# Shaping a nanobody for a Triticeae disease resistance protein

Target sequence: MAGVGVGTGAMNSLLGKLTALLSDEYNLLKRVRKEIQFLERELSGMRVLLERLADMEEKLDGLAKGWRDRVRDLSYDIEDCIDRFMDRLGSGDAKPKFMKRTARRLKTLWARHDIATQIKELKTRVMEESERRDRGSTSLTRVTTVQRRRWR

Starting nanobody (VHH): QVQLVESGGGLVQAGDSLTLSCAASGRTSSPFTMGWFRQHPGKEREFVASIILVNGITYYADSVKGRFTISRDDVKNMVYLQMNSLKPEDTAVYYCAATVGAVHGGDVDDYDYWGQGTQVTVSS

The predicted pose of the binder on its target:
């Protein structure tokens, strides 16, 4: 299947679960909902970054591979926590104290992987390469040579 | 890069049904969210429906809820829009759209890839 390799399987699985938790079907405590929103936003952004790296594969391949490995490891750790949380929601056992512990655990797991610093470096590298490629494009029209890509 | 090709548009009568299809292809990425937008003459594109491919969660504009159904076929890399109980106000160019990011709904600025569109015309 073309394009399957942009994100890791673990990242795609986790992101799907996060999007499901943010649907209107769940009544989440505000604190845990905010943490899940943060993770979903960050993982979605990482997927976009990995797509940009794949488009620039020739120059950034080693960076992309290392980054995919780190995102995979983060995704496994976070998904373990999310799976337990979803199980408790389904059985009706997700008390407010448990939800608060889940929020703290998610924040701790995110910090342990030191992703925030690496995201900043990665964004800089991708932006620099994108600017270099834009300077090399034809001057005829920007609309026909550039898809409407958005970075968040 | 993701490439999108729509099909299934045409001329139908009010009350009829029609199915639109969108084929997605690409070498380096697969979409995470796909959707349908439509553009009435002289207006901006408006959201119709979207689906998150990994879990099947769907979103619909209020104007089509209960009449339209978005679905996916993972084997064929296809997304469909089943349009039932069509009305003249559904007349528009329908566009398939996609992004590799997670999107909860239909903000046009969240979608990076677009098809060329297919005309749907619903006569009285």
């Amino acid at each position: 299947m073309a394009g399957v390799g942009v994100g890791t399987g673990a990242m795609n699985s986790l992101l799907g679960k996060l999007t499901a938790l943010l649907s209107d079907e769940y009544n989440l405590l505000k604190r845990v909902r905010k943490e899940i929103q943060f993770l979903e936003r960050e993982l979605s952004g990482m997927r976009v970054l990995l797509e940009r790296l794949a488009d620039m594969e020739e120059k950034l391949d080693g960076l992309a591979k290392g980054w995919r490995d780190r995102v995979r490891d983060l995704s496994y750790d976070i998904e373990d926590c999310i799976d337990r949380f979803m199980d408790r929601l389904g059985s009706g056992d997700a008390k407010p104290k448990f939800m608060k512990r889940t929020a703290r655990r998610l924040k701790t797991l995110w910090a342990r992987h030191d992703i925030a610093t690496q995201i900043k470096e990665l964004k800089t590298r991708v932006m620099e390469e994108s600017e270099r490629r834009d300077r090399g494009s034809t001057s005829l029209t920007r609309v026909t040579t550039v898809q409407r890509r958005r970075w968040r | 890069q993701v490439q999108l090709v729509e099909s299934g548009g045409g001329l139908v009568q009010a009350g009829d049904s029609l199915t639109l299809s969108c084929a997605a292809s690409g070498r380096t990425s697969s979409p995470f969210t796909m959707g349908w937008f439509r553009q009435h003459p002289g207006k901006e594109r408006e959201f119709v429906a979207s689906i998150i491919l990994v879990n099947g969660i769907t979103y619909y504009a209020d104007s089509v809820k209960g009449r339209f159904t978005i679905s996916r076929d993972d084997v064929k890399n296809m997304v469909y829009l089943q349009m039932n109980s069509l009305k003249p106000e559904d007349t528009a160019v329908y566009y398939c759209a996609a992004t590799v990011g997670a999107v909860h709904g239909g903000d046009v600025d969240d979608y990076d890839y677009w098809g060329q569109g297919t005309q749907v015309t619903v006569s009285s």

The target is a disease resistance N-terminal domain-containing protein from Triticeae. Its mostly helical site includes Leu15, Thr19 and Ala20 in one stretch and Glu40, Ser44, Arg47, Val48 and Glu51 in another, along with arginines near the C-terminus. Numbering is sequential along each chain and follows no antibody scheme.

All structures and outcomes here are model predictions, untested by experiment. Each candidate is built on, and compared with, the best design so far, called the template.

## The CDR1 and CDR3 loops

The binder's Ser29, in CDR1, only grazes target Glu51. What would you anticipate from S29L?

A large predicted decline. No reliable bound arrangement emerges, and serine's faint contact does not explain why.

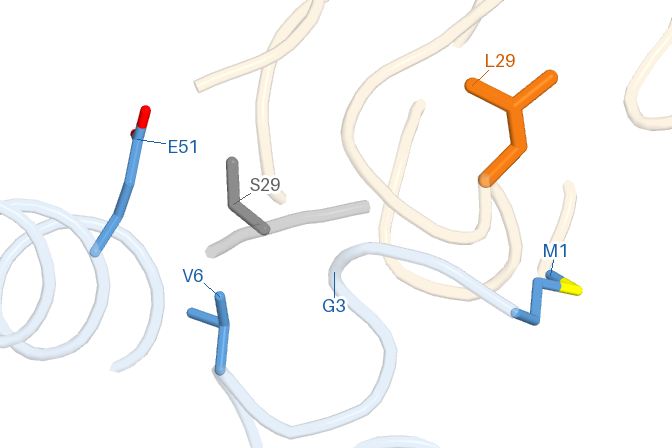
S29L overlaid on the template's pose, with the old side chain gray, the new one orange, and target residues, including Met1 and Glu51, blue. Dashes in these pictures mark polar contacts in a single prediction; a bond that most other predictions lack is treated as absent in the text.

In CDR3, Val100 rests against target Val48 and Glu51 and makes a backbone hydrogen bond to Arg47. Binder Gly101 skims target Ser44 and Val48, while binder His104 meets target Thr19 and hydrogen-bonds to Glu40. Is V100E+G101S+H104V an upgrade or a downgrade?

A steep predicted downgrade, with no dependable placement. Glutamate may repel target Glu51, and valine cannot replace histidine's hydrogen bond, but the effects cannot be separated.

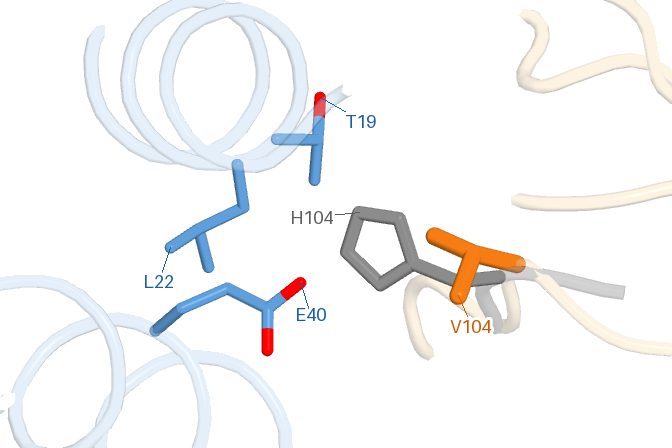
H104V superimposed on the template's pose, beside target Thr19, Leu22 and Glu40.

CDR1's Phe32 lies against target Leu15 and Arg47. Does F32E hurt binding?

Yes, predicted binding suffers badly, and the contacts become uncertain. Glutamate could in principle pair with arginine, but it probably makes a poor neighbor for the nonpolar leucine.

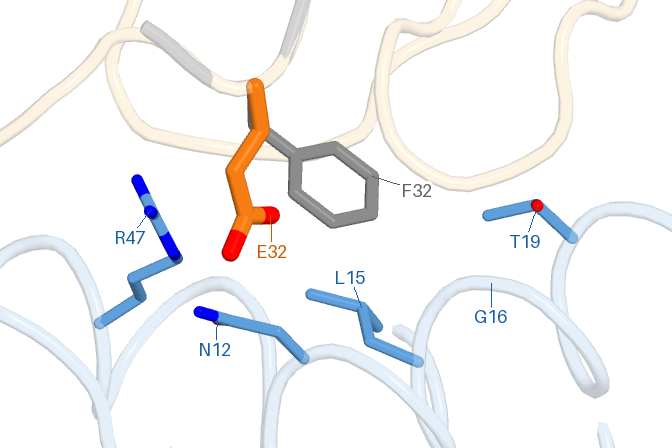
F32E overlaid on the template's pose, near target Leu15 and Arg47.

What would you expect from F32I, which replaces that same ring against target Leu15 and Arg47 with a branched hydrocarbon?

A sharp predicted decline, without a convincing complex. Hydrophobicity alone seems insufficient, so the ring's reach or flat face may matter.

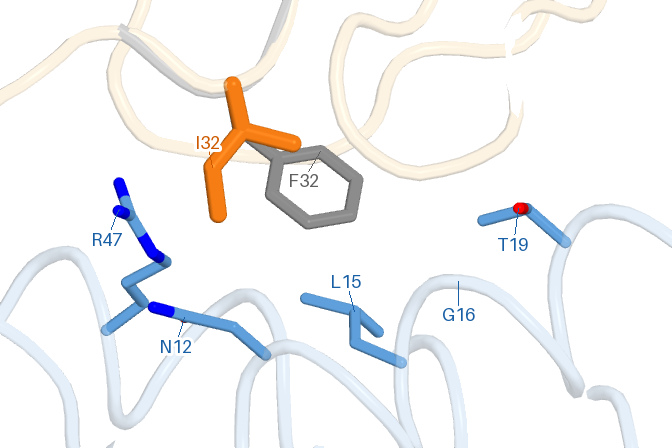
F32I in the template's pose, with target Leu15, Thr19 and Arg47.

Is V100Y, at the CDR3 valine touching target Arg47, Val48 and Glu51, a step up or down?

A long step down in the predictions. The binder cannot be placed reliably, perhaps because tyrosine is too bulky so near the helix.

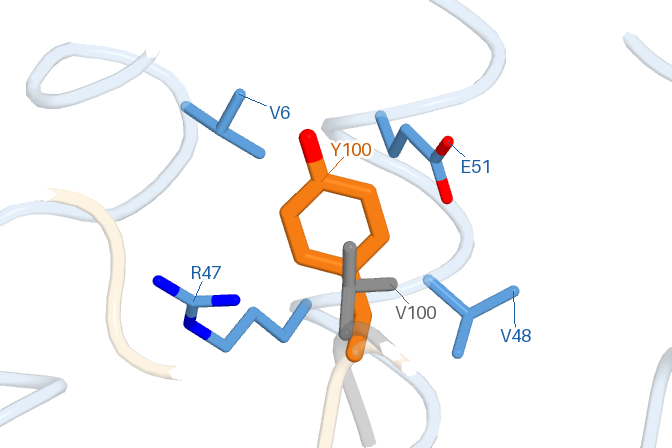
V100Y superimposed on the template's pose, beside target Arg47, Val48 and Glu51.

## CDR2 and the length of CDR3

In CDR2, Val54 brushes target Asn12 and Gly16, and binder Ile57 leans on target Ala20. CDR3's His104 engages target Thr19 and Glu40. Would V54I+I57K+H104A harm binding?

Yes, severely, according to the model, which offers no trustworthy arrangement. Losing the histidine's hydrogen bond or putting a charge against alanine could contribute, though neither replacement is tried alone.

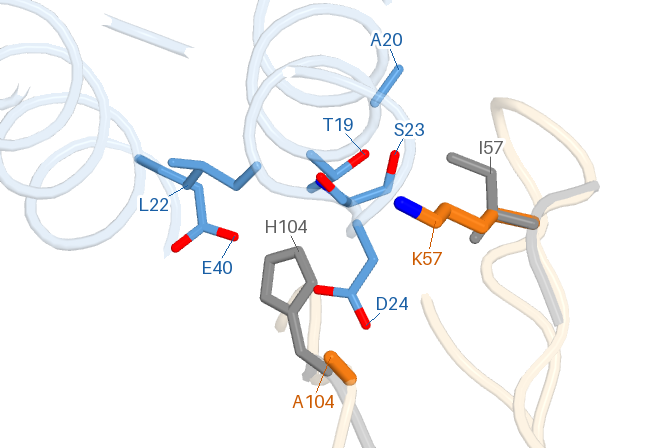
H104A and I57K overlaid on the template's pose, near target Thr19, Ala20 and Glu40.

Within CDR3, Gly101 lightly touches target Ser44 and Val48. Binder Asp112 forms a salt bridge with target Arg150, and binder Tyr113 hydrogen-bonds to target Glu51. What do you anticipate from G101N+D112L+Y113K?

A large computed decline, leaving the new contacts unknown. Asparagine may crowd a spot suited to glycine, but two polar interactions are altered at the same time.

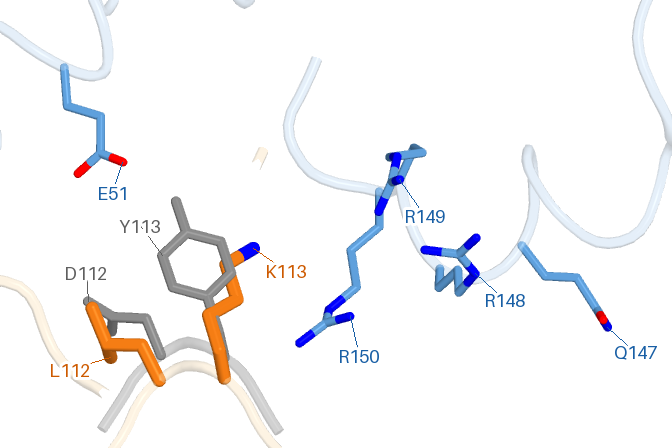
D112L and Y113K with target Glu51, Arg149 and Arg150.

Is D112N alone, which neutralizes the binder's side of that salt bridge with target Arg150, an upgrade or a downgrade?

A predicted upgrade, and this candidate becomes the template. The bridge disappears, and binder Asn112 only brushes target Arg149. These contacts do not explain the gain, though they suggest the bridge is dispensable.

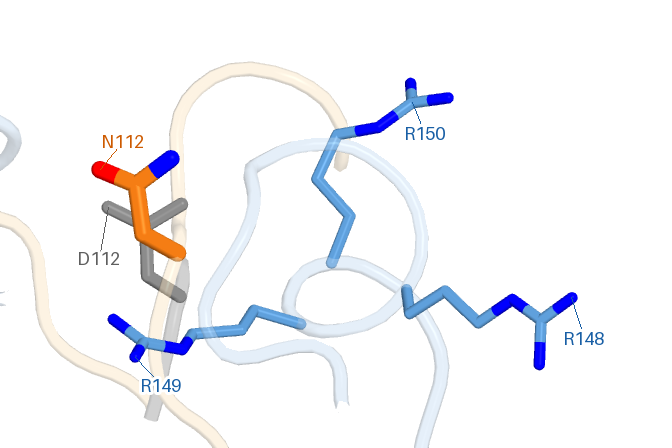
D112N beside target Arg148, Arg149 and Arg150.

## Around the target's Leu15 to Ser23 stretch

Binder Ser30 makes a backbone hydrogen bond to target Arg47, and binder Phe32 covers target Leu15 and Arg47. CDR2's Ile57 now meets target Ala20 and Ser23. Does S30L+F32P+I57V hurt?

Yes, predicted binding is far worse, with no credible placement. Proline removes the aromatic ring and constrains CDR1's backbone, making it a plausible but unproven culprit.

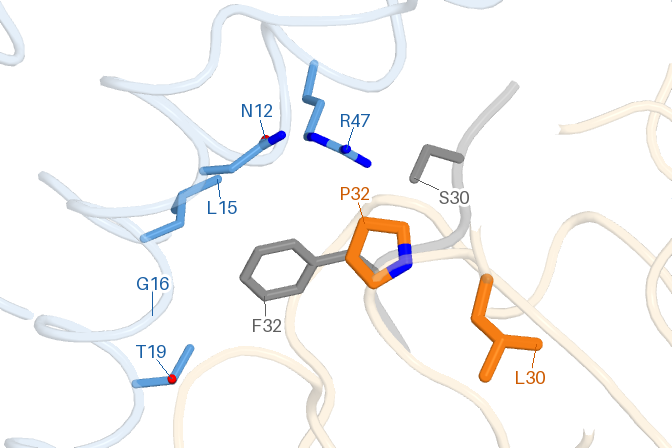
F32P and S30L in the template's pose, near target Leu15 and Arg47.

CDR2's Asn55 hydrogen-bonds to target Thr19 and the backbone of target Gly16. In CDR3, Tyr111 has no lasting target contact and Asn112 grazes target Arg149. What would N55Q+Y111Q+N112Q do?

It causes a steep predicted decline, and the bound geometry is uncertain. Glutamine's extra carbon may misalign the hydrogen bonds at position 55, although the other replacements could contribute.

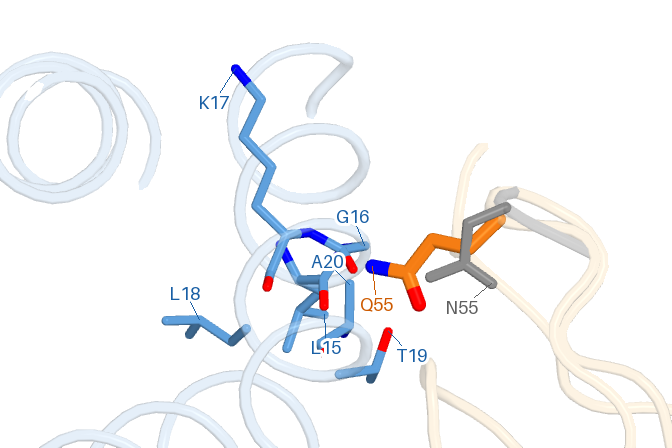
N55Q overlaid on the template's pose, with target Gly16, Thr19 and Ala20.

Ile52, in CDR2, sits against target Thr19. Is I52E a gain or a loss?

A major predicted loss, without a reliable complex. Partly burying a charge where a hydrocarbon sat is probably costly.

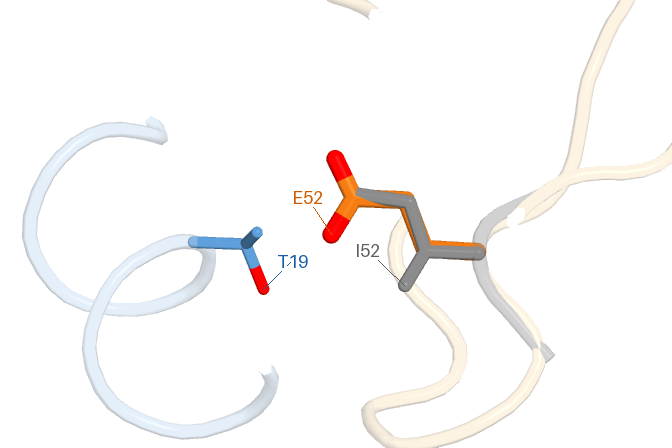
I52E superimposed on the template's pose, beside target Thr19.

## Across the helical face

Binder Val100 touches target Arg47, Val48 and Glu51. Farther along CDR3, Tyr111 lacks a steady target partner, while Tyr113 now hydrogen-bonds to target Glu51 and Arg149. Does V100L+Y111F+Y113F hurt binding?

No, it is predicted to help, and all three replacements enter the template. Binder Leu100 retains the backbone bond to target Arg47 and the packing against Val48, but not against Glu51. Neither new phenylalanine contacts the target steadily, and binder Gln1 loses a backbone hydrogen bond to target Glu51. Leucine may fit the helix better, but the contacts do not establish this, and no single replacement can take the credit.

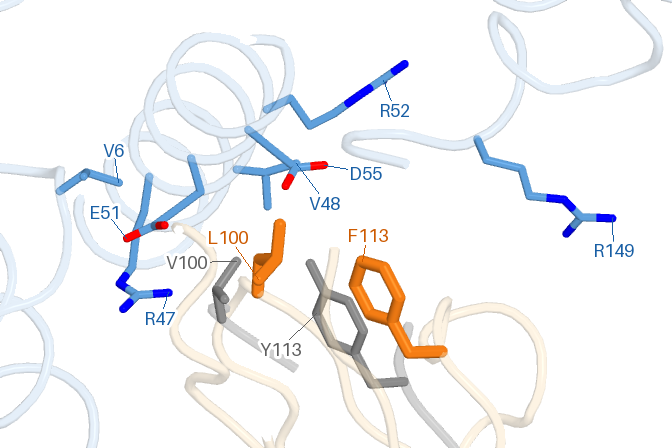
V100L and Y113F with target Arg47, Val48, Glu51 and Arg149.

With CDR3's Leu100 against target Val48 and bonded through the backbone to Arg47, what do you expect from L100K?

A large predicted decline, with no dependable orientation. Although target Glu51 is nearby, a charged side chain probably suits the nonpolar Val48 surface poorly.

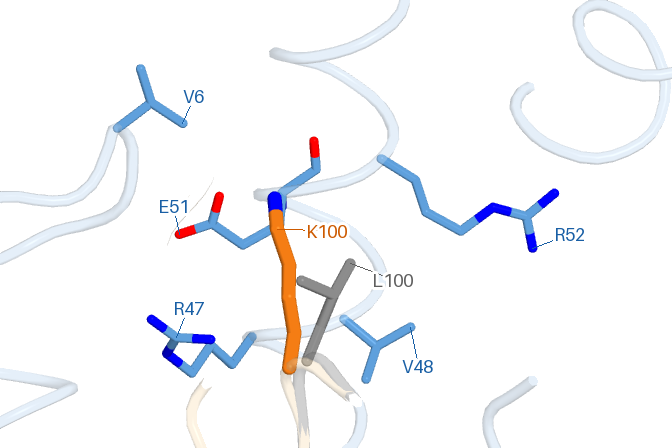
L100K in the template's pose, near target Arg47, Val48 and Glu51.

Is F32L, at the CDR1 ring spanning target Leu15 and Arg47, an upgrade or a downgrade?

A substantial predicted downgrade. Binder Leu32 keeps target Arg47 but loses Leu15, and the nanobody shifts. Binder Thr28, Val54 and Asn55 gain packing against target Asp55, Leu15 and Gly16, respectively. Meanwhile, binder Ile52 leaves target Thr19, and binder Ala102 loses its backbone hydrogen bond to target Ser44. Leucine apparently cannot span the surface that phenylalanine covers.

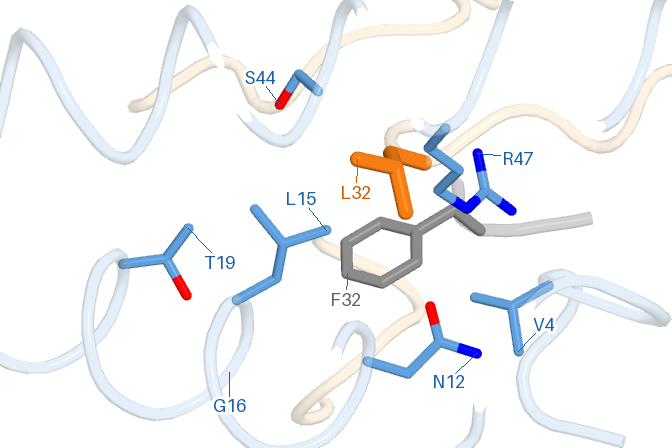
F32L with target Leu15, Thr19, Ser44 and Arg47.

The binder's Asn55, in CDR2, hydrogen-bonds to target Thr19 and the Gly16 backbone. Would N55D harm binding?

Yes, modelled binding suffers greatly, and no convincing arrangement remains. Aspartate has a similar shape but adds charge and lacks the amide donor that a backbone carbonyl probably needs here.

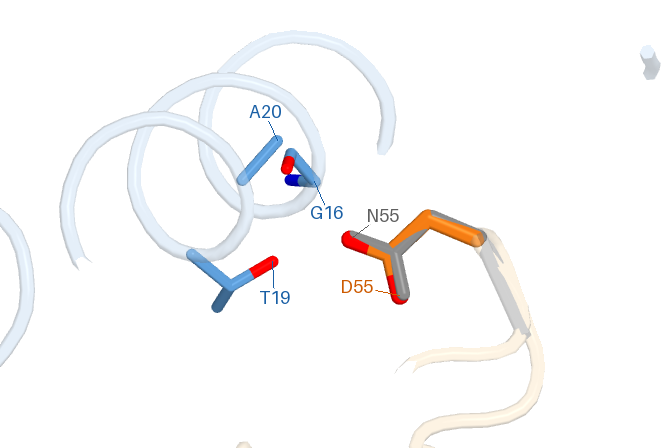
N55D overlaid on the template's pose, beside target Gly16, Thr19 and Ala20.

## The whole interface

The best design carries V100L+Y111F+D112N+Y113F. It is predicted to be far better than the start, with a confidently modelled interface.

Final sequence: QVQLVESGGGLVQAGDSLTLSCAASGRTSSPFTMGWFRQHPGKEREFVASIILVNGITYYADSVKGRFTISRDDVKNMVYLQMNSLKPEDTAVYYCAATLGAVHGGDVDDFNFWGQGTQVTVSS

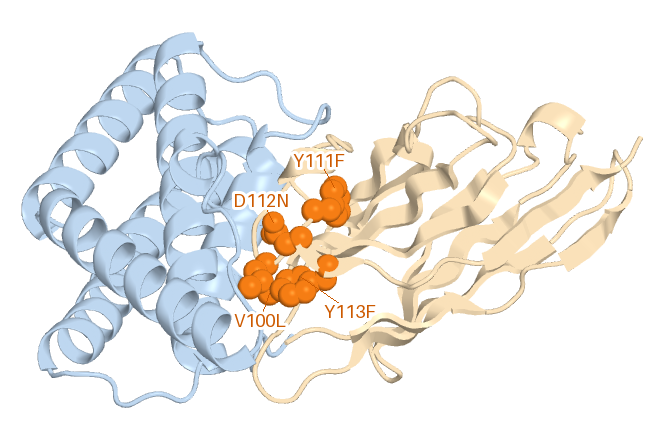
The final complex, with the target pale blue, the binder pale orange, and side chains that differ from the start as orange spheres.

The predictions favor phenylalanine at binder position 32 across target Leu15 and Arg47, and a modest aliphatic side chain at binder position 100 against target Val48. In CDR2, they favor nonpolar Ile52 and the short amide of Asn55, both facing target Thr19. Binder Ile57, Ala102 and His104 retain contacts with target Ala20, Ser44 and Glu40, respectively, although no candidate isolates their value.

Near the end of CDR3, neutral Asn112 is preferred to aspartate, and Tyr113's hydrogen bonds appear expendable alongside the accompanying replacements. The predictions argue against acidic residues at binder positions 32, 52 and 55, aliphatic substitutes for Phe32, and charge or a bulky ring at position 100.